# Fitting a nanobody to a charged helical surface on CHCHD7

The site on this target, coiled-coil-helix-coiled-coil-helix domain-containing protein 7 (CHCHD7) from Neoptera, mixes aromatic and aliphatic side chains with lysines and acids. The chemical problem for a nanobody is to cover the greasy parts without stranding a neighbouring charge away from water.

Target sequence: MAKLSNPNAARLNPCLKEQEQSYECLNKNGFDHEKCEKYFDNYNTCKKFWGQVSRNRRSKGIQPYLPDVEEREKIKAEYFKNVMDN

Starting nanobody: QVQLVESGGRLVQTGGSLRLSCAASGDTSNVDVTGWFRQAPGKEREFVAAIENLAGSAYYADSVAGRFTISRDNAKNTVALQMNSLKPEDTAIYYCAADARTSGGSYRVYWGQGTQVTVSS

Folding the sequences together gives this model.
């Protein structure tokens, strides 16, 4: 936990919380992968989301391709606003 | 199917605080995001805040950042909106919304009936 809370880790990994939750589930359940599938799915969904954001920014020439931590919060807020308003 | 029921809306004075609650029932295991929207008379519905079910990460509209806090109560399967430093412009019907995966793999948004918040000068 302390190692994964390193500020550089959060800057480089937009899915750090989701990754940590997956490891926490495995540690608590004796590495029973079946019990932790929803956490793996959530982590994979997070990676897919930021992968898509990065690819879109690259196609538009917007650097950095992976947004800074503060900008990520705004991007997610706009995404949820748009998804929930249909 | 997901059912959402908001509660806690009432009349409060400017500068006051209020806590809204959204109770979710039904097929809640597939809810990925729960959020709050608000609508004042004659205006379009606007985003207020959202929280991710598993990660617990919270996101806010600029107009409420620093004043409102969204949180999730794991024990009661509820989402709360703590509203501090209320202003007359926060007056609106507040709606809880949930974005959930369907059995077909697509997403559907479920809405509550709304709860009225009125902030008087």

All structures and effects on binding here are computed, not measured, and rest on how a structure prediction model scored the interface. Numbering is sequential along each chain, not by an antibody scheme.

Initially, binder V33, A50, E52 and Y59 gathered around target F80, while binder F37, D99 and V109 lay against target M84. A script chose the mutations, and each trial was made on the reference, the best design up to that point.

## Trial 1: A97->L/D99->L

This CDR3 pair was superior to the start by the score and became the reference. Binder A97 had only grazed target M84, whereas L97 packed against it. Replacing binder D99 with leucine extended that position's contact from target M84 to V83. Binder F47 also reached target M84, and binder Y107 reached V83.

Swapping a carboxylate for hydrocarbon beside a methionine plausibly lowered the cost of excluding water, although the trial did not separate the two mutations.

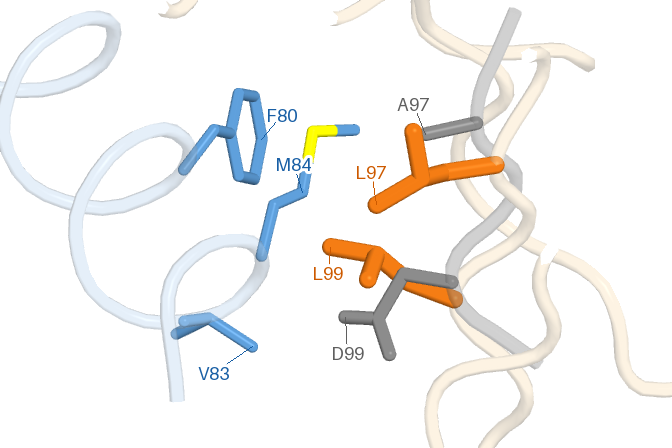
Binder D99->L/A97->L beside target F80, V83 and M84, with old side chains gray, new ones orange and target residues blue. The close-ups each come from a single predicted structure, whose polar contacts are dashed; a bond that most other predictions lack is treated as absent in the text.

## Trial 2: E52->D/A55->L

By the score, these CDR2 mutations were far inferior. Binder E52 had formed a salt bridge with target K76 and leaned on F80, despite the like charge of nearby E18. Binder A55 had a backbone hydrogen bond with target K17. The variant had no reliable pose. Aspartate may have been too short for the bridge, or leucine too bulky.

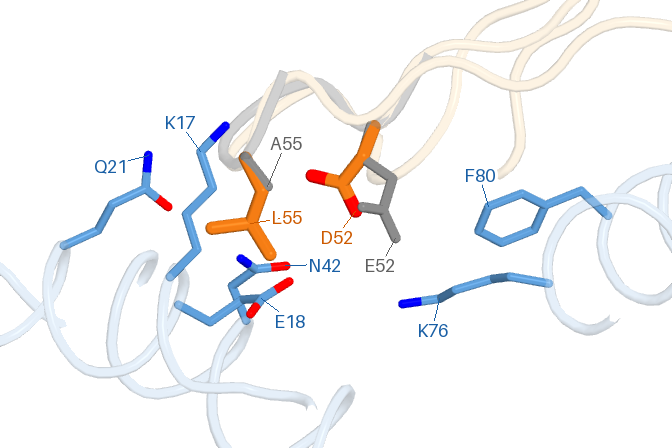
Binder A55->L/E52->D laid onto the earlier pose, with target K17, E18, Q21, N42, K76 and F80.

## Trial 3: D32->E/A55->S

The pair was level with the reference by the score and was not kept. Binder position 32, in CDR1, had no stable contact with either acid. At binder 55, the backbone hydrogen bond moved from target K17 to Q21, so a small polar residue appeared acceptable there.

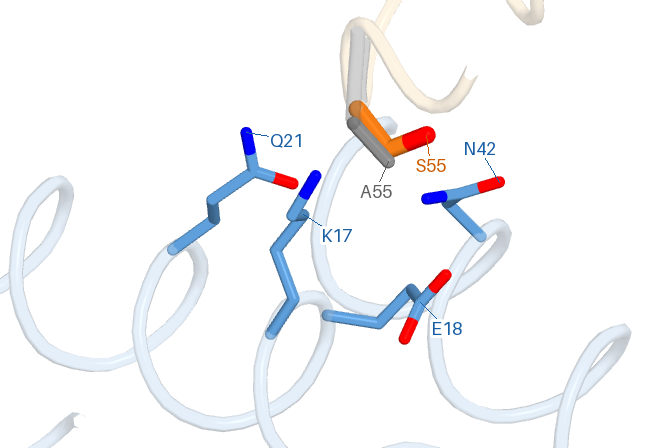
Binder A55->S with target K17, E18, Q21 and N42.

## Trial 4: V33->T/L54->F/L97->F/Y107->W

This set proved far inferior by the score. Binder V33 in CDR1 had touched target F80, and binder L97 and Y107 had covered target M84 and V83. Binder L54 in CDR2 had nestled against target K38, Y39 and N42, with a backbone hydrogen bond to Q21. The larger rings may have crowded the interface, but no dependable pose emerged to check this.

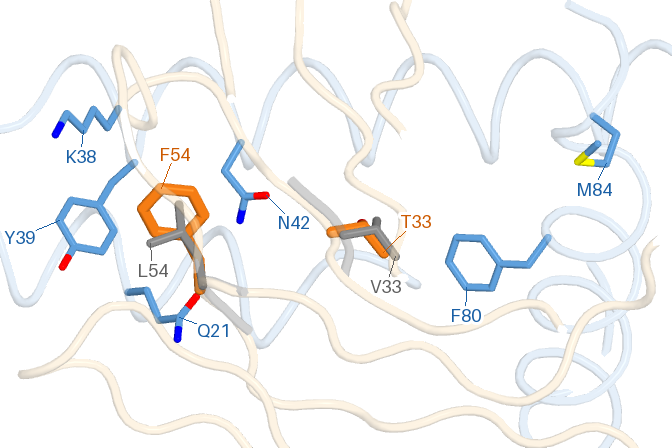
Binder L54->F/V33->T with target Q21, K38, Y39, N42, F80 and M84.

## Trial 5: E52->K/Y59->W/L99->I/R101->S

The score rated this combination far inferior, and its placement was uncertain. Lysine at binder 52 would face target K76 with the same charge, an obvious suspect. However, tryptophan also enlarged binder Y59, the CDR2 ring lying along target E73, K76, A77 and F80. Isoleucine reshaped binder 99, and serine replaced binder R101, a CDR3 residue that had only brushed target D41 and T45.

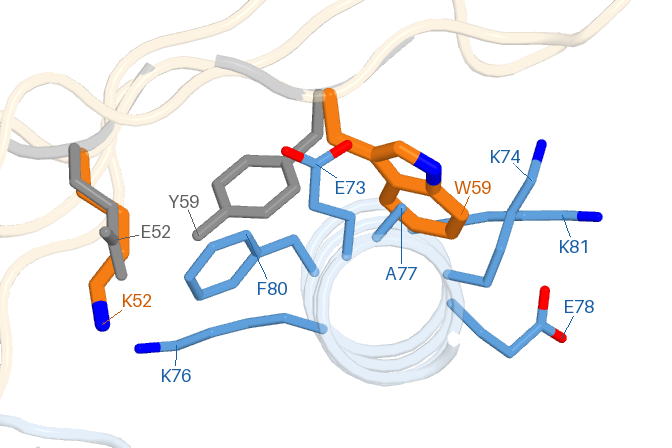
Binder Y59->W/E52->K laid onto the earlier pose, with target E73, K74, K76, A77, E78, F80 and K81.

## Trial 6: V33->D/E52->D/L54->D/Y107->R

These mutations were far inferior by the score. The nanobody adopted a different pose, in which binder D33 and D52 formed salt bridges with target K47, and D33 also hydrogen-bonded to target Y23 and Y43. Binder R107 paired with target D41 and lay against F40 and N44, while binder D54 found no lasting partner. The new polar contacts apparently did not make up for the original packing.

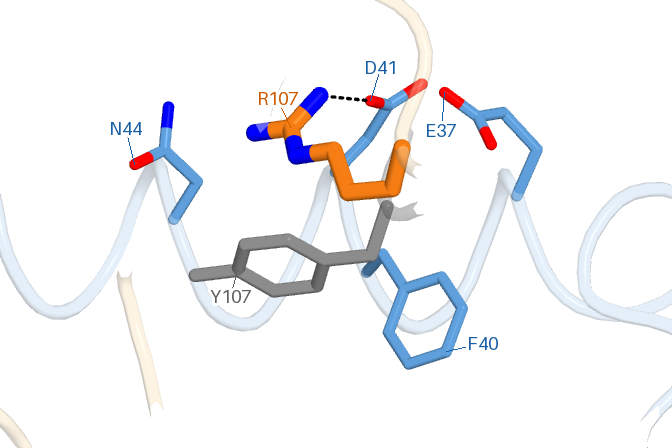
Binder Y107->R, with the old binder laid onto the new pose, beside target E37, F40, D41 and N44.

## Trial 7: E52->Y/L54->S

Changing these CDR2 residues gave a design far inferior by the score, with no trustworthy pose. Tyrosine could not keep the salt bridge to target K76, and serine offered little to pack against target K38 and Y39. Either loss could have been responsible.

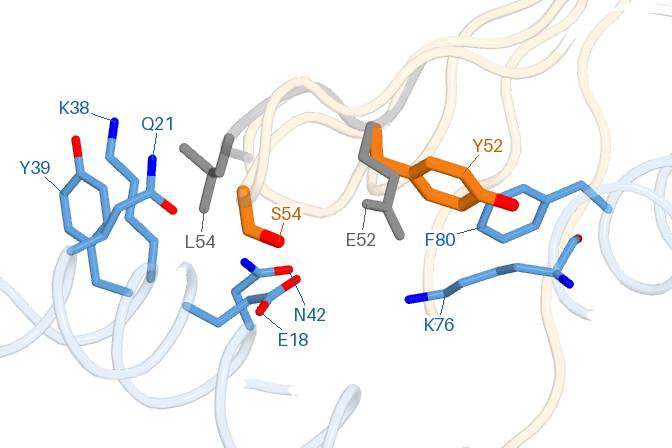
Binder E52->Y/L54->S laid onto the earlier pose, with target E18, Q21, K38, Y39, N42, K76 and F80.

## Trial 8: D32->I/R101->K

The score was essentially unchanged, so the reference stayed. Binder I32 remained without a steady partner. Binder K101 hydrogen-bonded to target T45, which arginine had only skimmed, while binder F47 lost contact with target M84. Both mutated positions seemed peripheral.

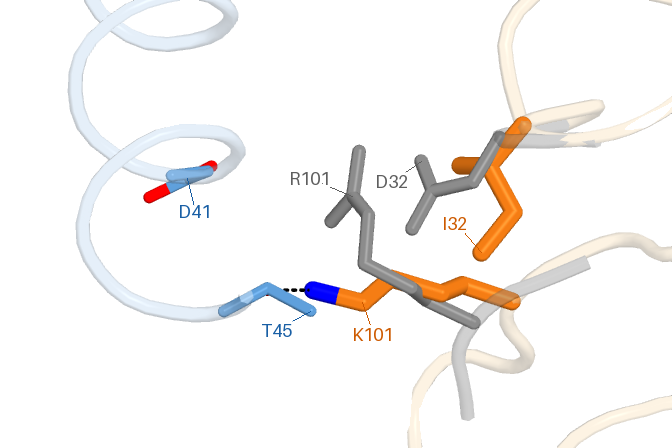
Binder R101->K/D32->I with target D41 and T45.

## Trial 9: Y59->Q/G105->S

This pair came out inferior by the score. Binder Q59 still touched target K76, A77 and F80, and traded packing on E73 for a hydrogen bond. In CDR3, binder S105 grazed target K48, where glycine had made no stable contact. A flexible amide probably covered the helix less well than a flat ring, although the serine may also have cost something.

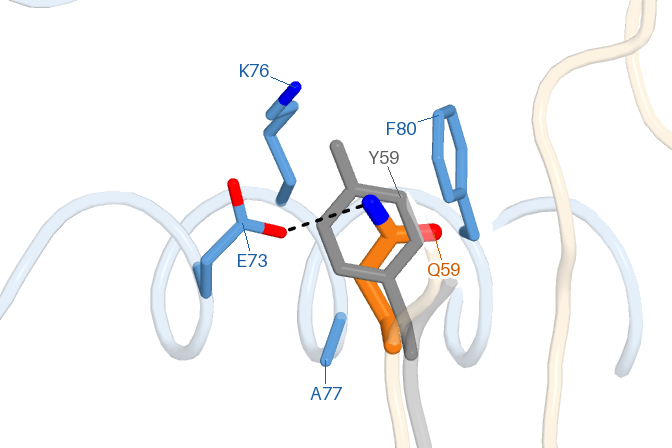
Binder Y59->Q with target E73, K76, A77 and F80.

## Trial 10: E52->L/R101->Y

By the score, the result was far inferior, and no convincing pose was found. Leucine might have maintained packing on target F80 but could not pair with K76. Because binder R101 had made only marginal contacts, losing the glutamate was the likelier cause.

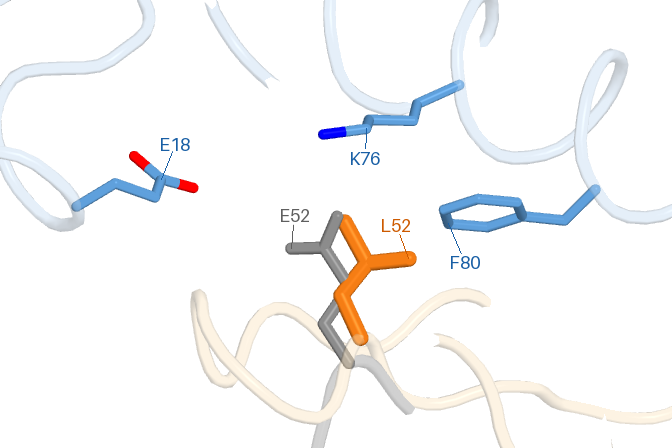
Binder E52->L laid onto the earlier pose, with target E18, K76 and F80.

## Trial 11: G35->D/L99->D

Adding these acids was far inferior by the score and left the pose unresolved. Binder G35 in CDR1 had sat just within reach of target M84, and binder L99 had covered V83 and M84. The starting design had docked with D99, so suspicion fell on D35, or on the two charges together beside a nonpolar patch.

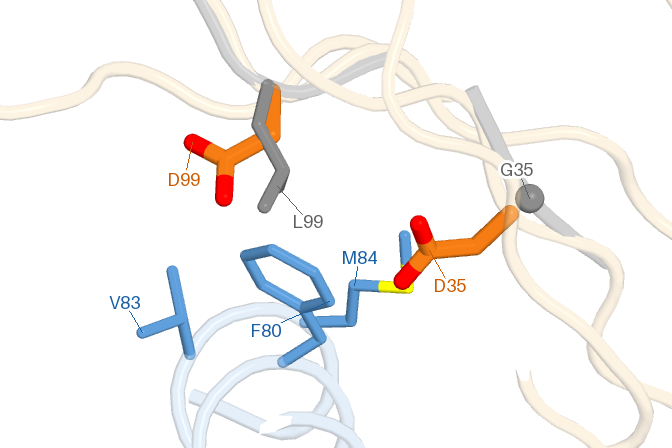
Binder L99->D/G35->D laid onto the earlier pose, with target F80, V83 and M84.

## Trial 12: Y59->F/L97->M

Although conservative, these mutations were inferior by the score. Binder F59 kept target E73, K76 and F80 but lost A77, and binder M97 did not hold on to target M84. Packing shifted elsewhere too: binder F47 and L99 gained target F80, while binder E52 lost it. The missing hydroxyl may have affected how the ring sat, but its effect could not be separated from the methionine's.

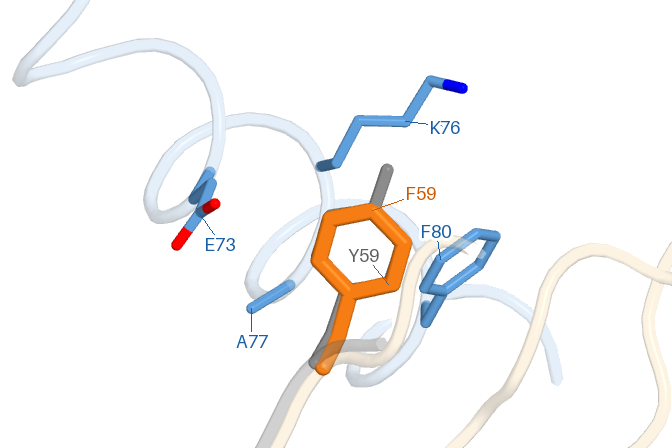
Binder Y59->F with target E73, K76, A77 and F80.

## Trial 13: A55->T/G56->Q/L97->A/V109->T

This combination was superior by the score and was carried forward as the reference. Binder T55 packed against target K17 and E18, replacing alanine's backbone hydrogen bond, while its CDR2 neighbour Q56, like the glycine, had no regular partner. In CDR3, binder T109 kept valine's packing on target M84 and added a hydrogen bond to its backbone. Threonine is nearly valine's shape, so it can add a polar contact without extra bulk.

Binder 97 returned to alanine and only grazed target M84. Binder V33 gained that methionine, binder F47 shifted from it to target A77, and binder L99 and Y107 lost target V83. The threonines were plausible contributors, though neither was tested alone, and L97 was dispensable in this setting.

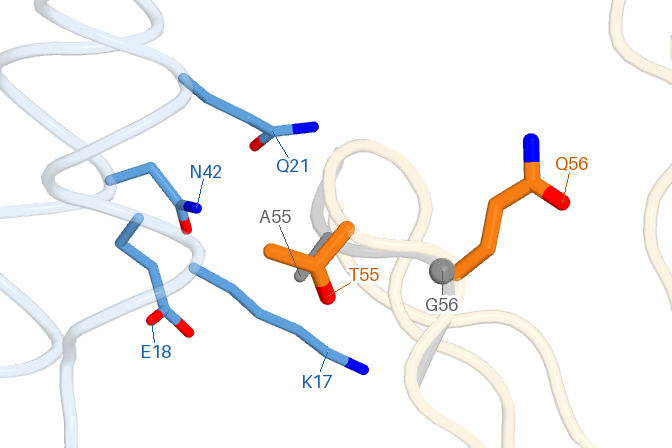
Binder A55->T/G56->Q with target K17, E18, Q21 and N42.

## Trial 14: G35->V/L54->K

The score placed this pair far below the new reference, and the model could not settle on a pose. Valine added bulk at binder 35, close to target M84, while lysine put a positive charge where binder L54 had packed on target K38. Crowding and repulsion were both reasonable explanations.

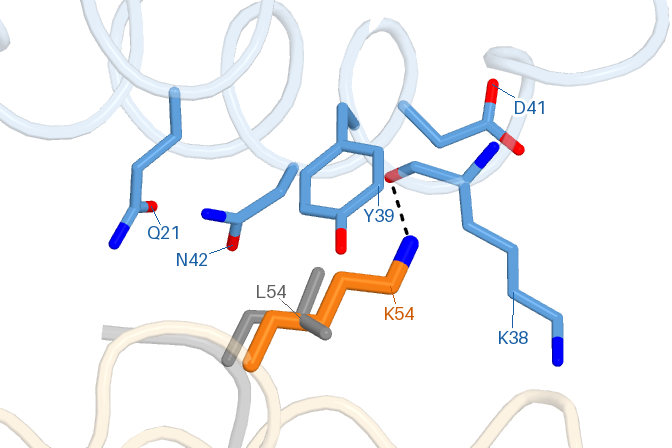
Binder L54->K with target Q21, K38, Y39, D41 and N42.

## Trial 15: N30->S/V33->A

These CDR1 mutations gave a design superior by the score, which became the reference. Binder 30 had no persistent target contact before or after. Binder A33 kept target F80 but gave up valine's contact with M84. Meanwhile, binder F47 and L99 both gained target F80, and L99 recovered V83. The smaller side chain may have let its neighbours close around the ring, though an indirect effect of S30 remained possible.

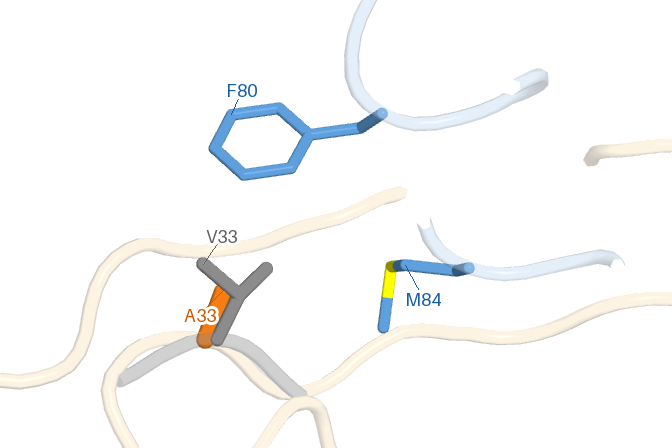
Binder V33->A with target F80 and M84.

## Trial 16: A50->G/T55->D

This CDR2 variant was far inferior by the score and lacked a credible pose. Glycine removed the methyl group with which binder A50 had touched target F80. Aspartate at binder 55 could have attracted target K17, but also risked repelling E18.

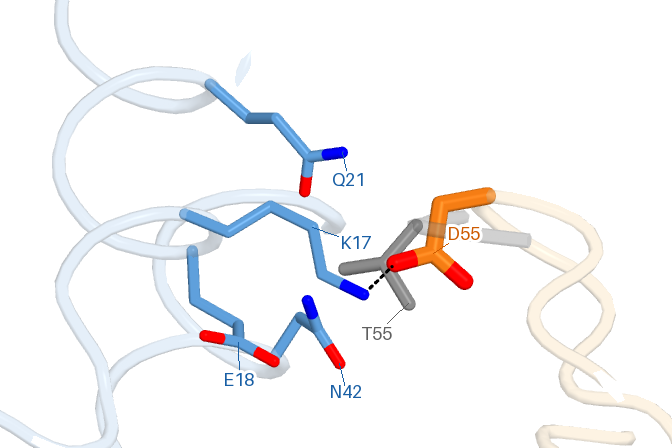
Binder T55->D with target K17, E18, Q21 and N42.

## Trial 17: L54->Y/L99->S

Replacing these leucines was far inferior by the score, with no firm placement. Tyrosine may have been too large for the spot beside target K38, Y39 and N42. Serine would have stripped away much of binder L99's cover over target F80, V83 and M84.

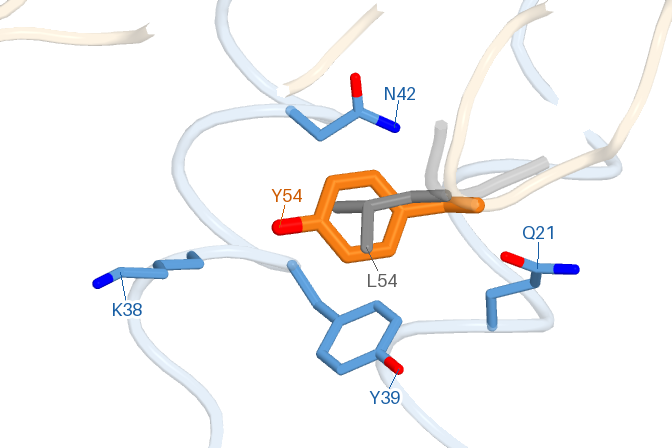
Binder L54->Y with target Q21, K38, Y39 and N42.

## Trial 18: A50->E/T109->M

The score judged this pair far inferior. Glutamate put a long, charged side chain where binder A50 met target F80, and methionine removed the hydroxyl of binder T109, which had hydrogen-bonded to the backbone of target M84. Without a reliable pose, neither could be singled out.

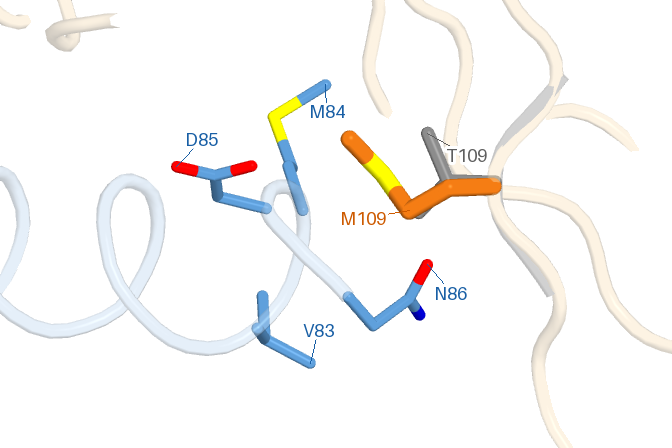
Binder T109->M laid onto the earlier pose, with target V83, M84, D85 and N86.

## Trial 19: G35->P/L54->N/S57->G/L99->A

This set was far inferior by the score and gave no secure pose. It reduced the hydrocarbon at binder 54 and 99, removed the hydroxyl from binder S57, a CDR2 residue hydrogen-bonded to target K17, and constrained the backbone at binder 35. Several losses probably added up.

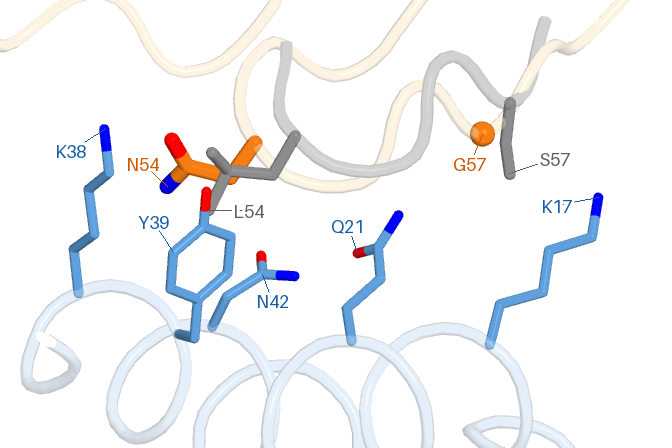
Binder L54->N/S57->G with target K17, Q21, K38, Y39 and N42.

## What this target wants from a binder

The best design came from trial 15 and carried N30->S/V33->A/A55->T/G56->Q/D99->L/V109->T. It was far superior to the start by the score, with a confidently predicted interface.

Final nanobody: QVQLVESGGRLVQTGGSLRLSCAASGDTSSVDATGWFRQAPGKEREFVAAIENLTQSAYYADSVAGRFTISRDNAKNTVALQMNSLKPEDTAIYYCAALARTSGGSYRTYWGQGTQVTVSS

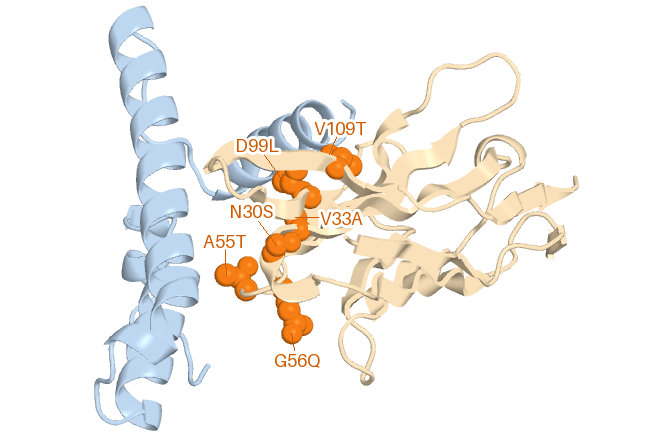
The whole final complex, with the target pale blue, the binder pale orange and side chains that differ from the start as orange spheres.

The predictions favor a close nonpolar fit over target F80, V83 and M84: small alanines at binder 33 and 50, leucine at 99 and tyrosine at 59. The binder's framework completes the surface, with F47 on target A77, F80 and K81, F37 on M84 and D85, and R45 salt-bridged to D85, although these residues were never varied.

Around that patch, the predictions favor binder E52 paired with target K76, and binder L54 against target K38, Y39 and N42. Small hydroxyl-bearing side chains suit the edges, with binder T55 and S57 by target K17, and binder T109 at the backbone of target M84.

They argue against replacing binder G35, E52 or L54, since every variant that did so was far inferior by the score, and against adding charge or large rings near the nonpolar patch. Binder 32 appears tolerant. Every trial combined mutations, so these preferences for individual positions remain inferences.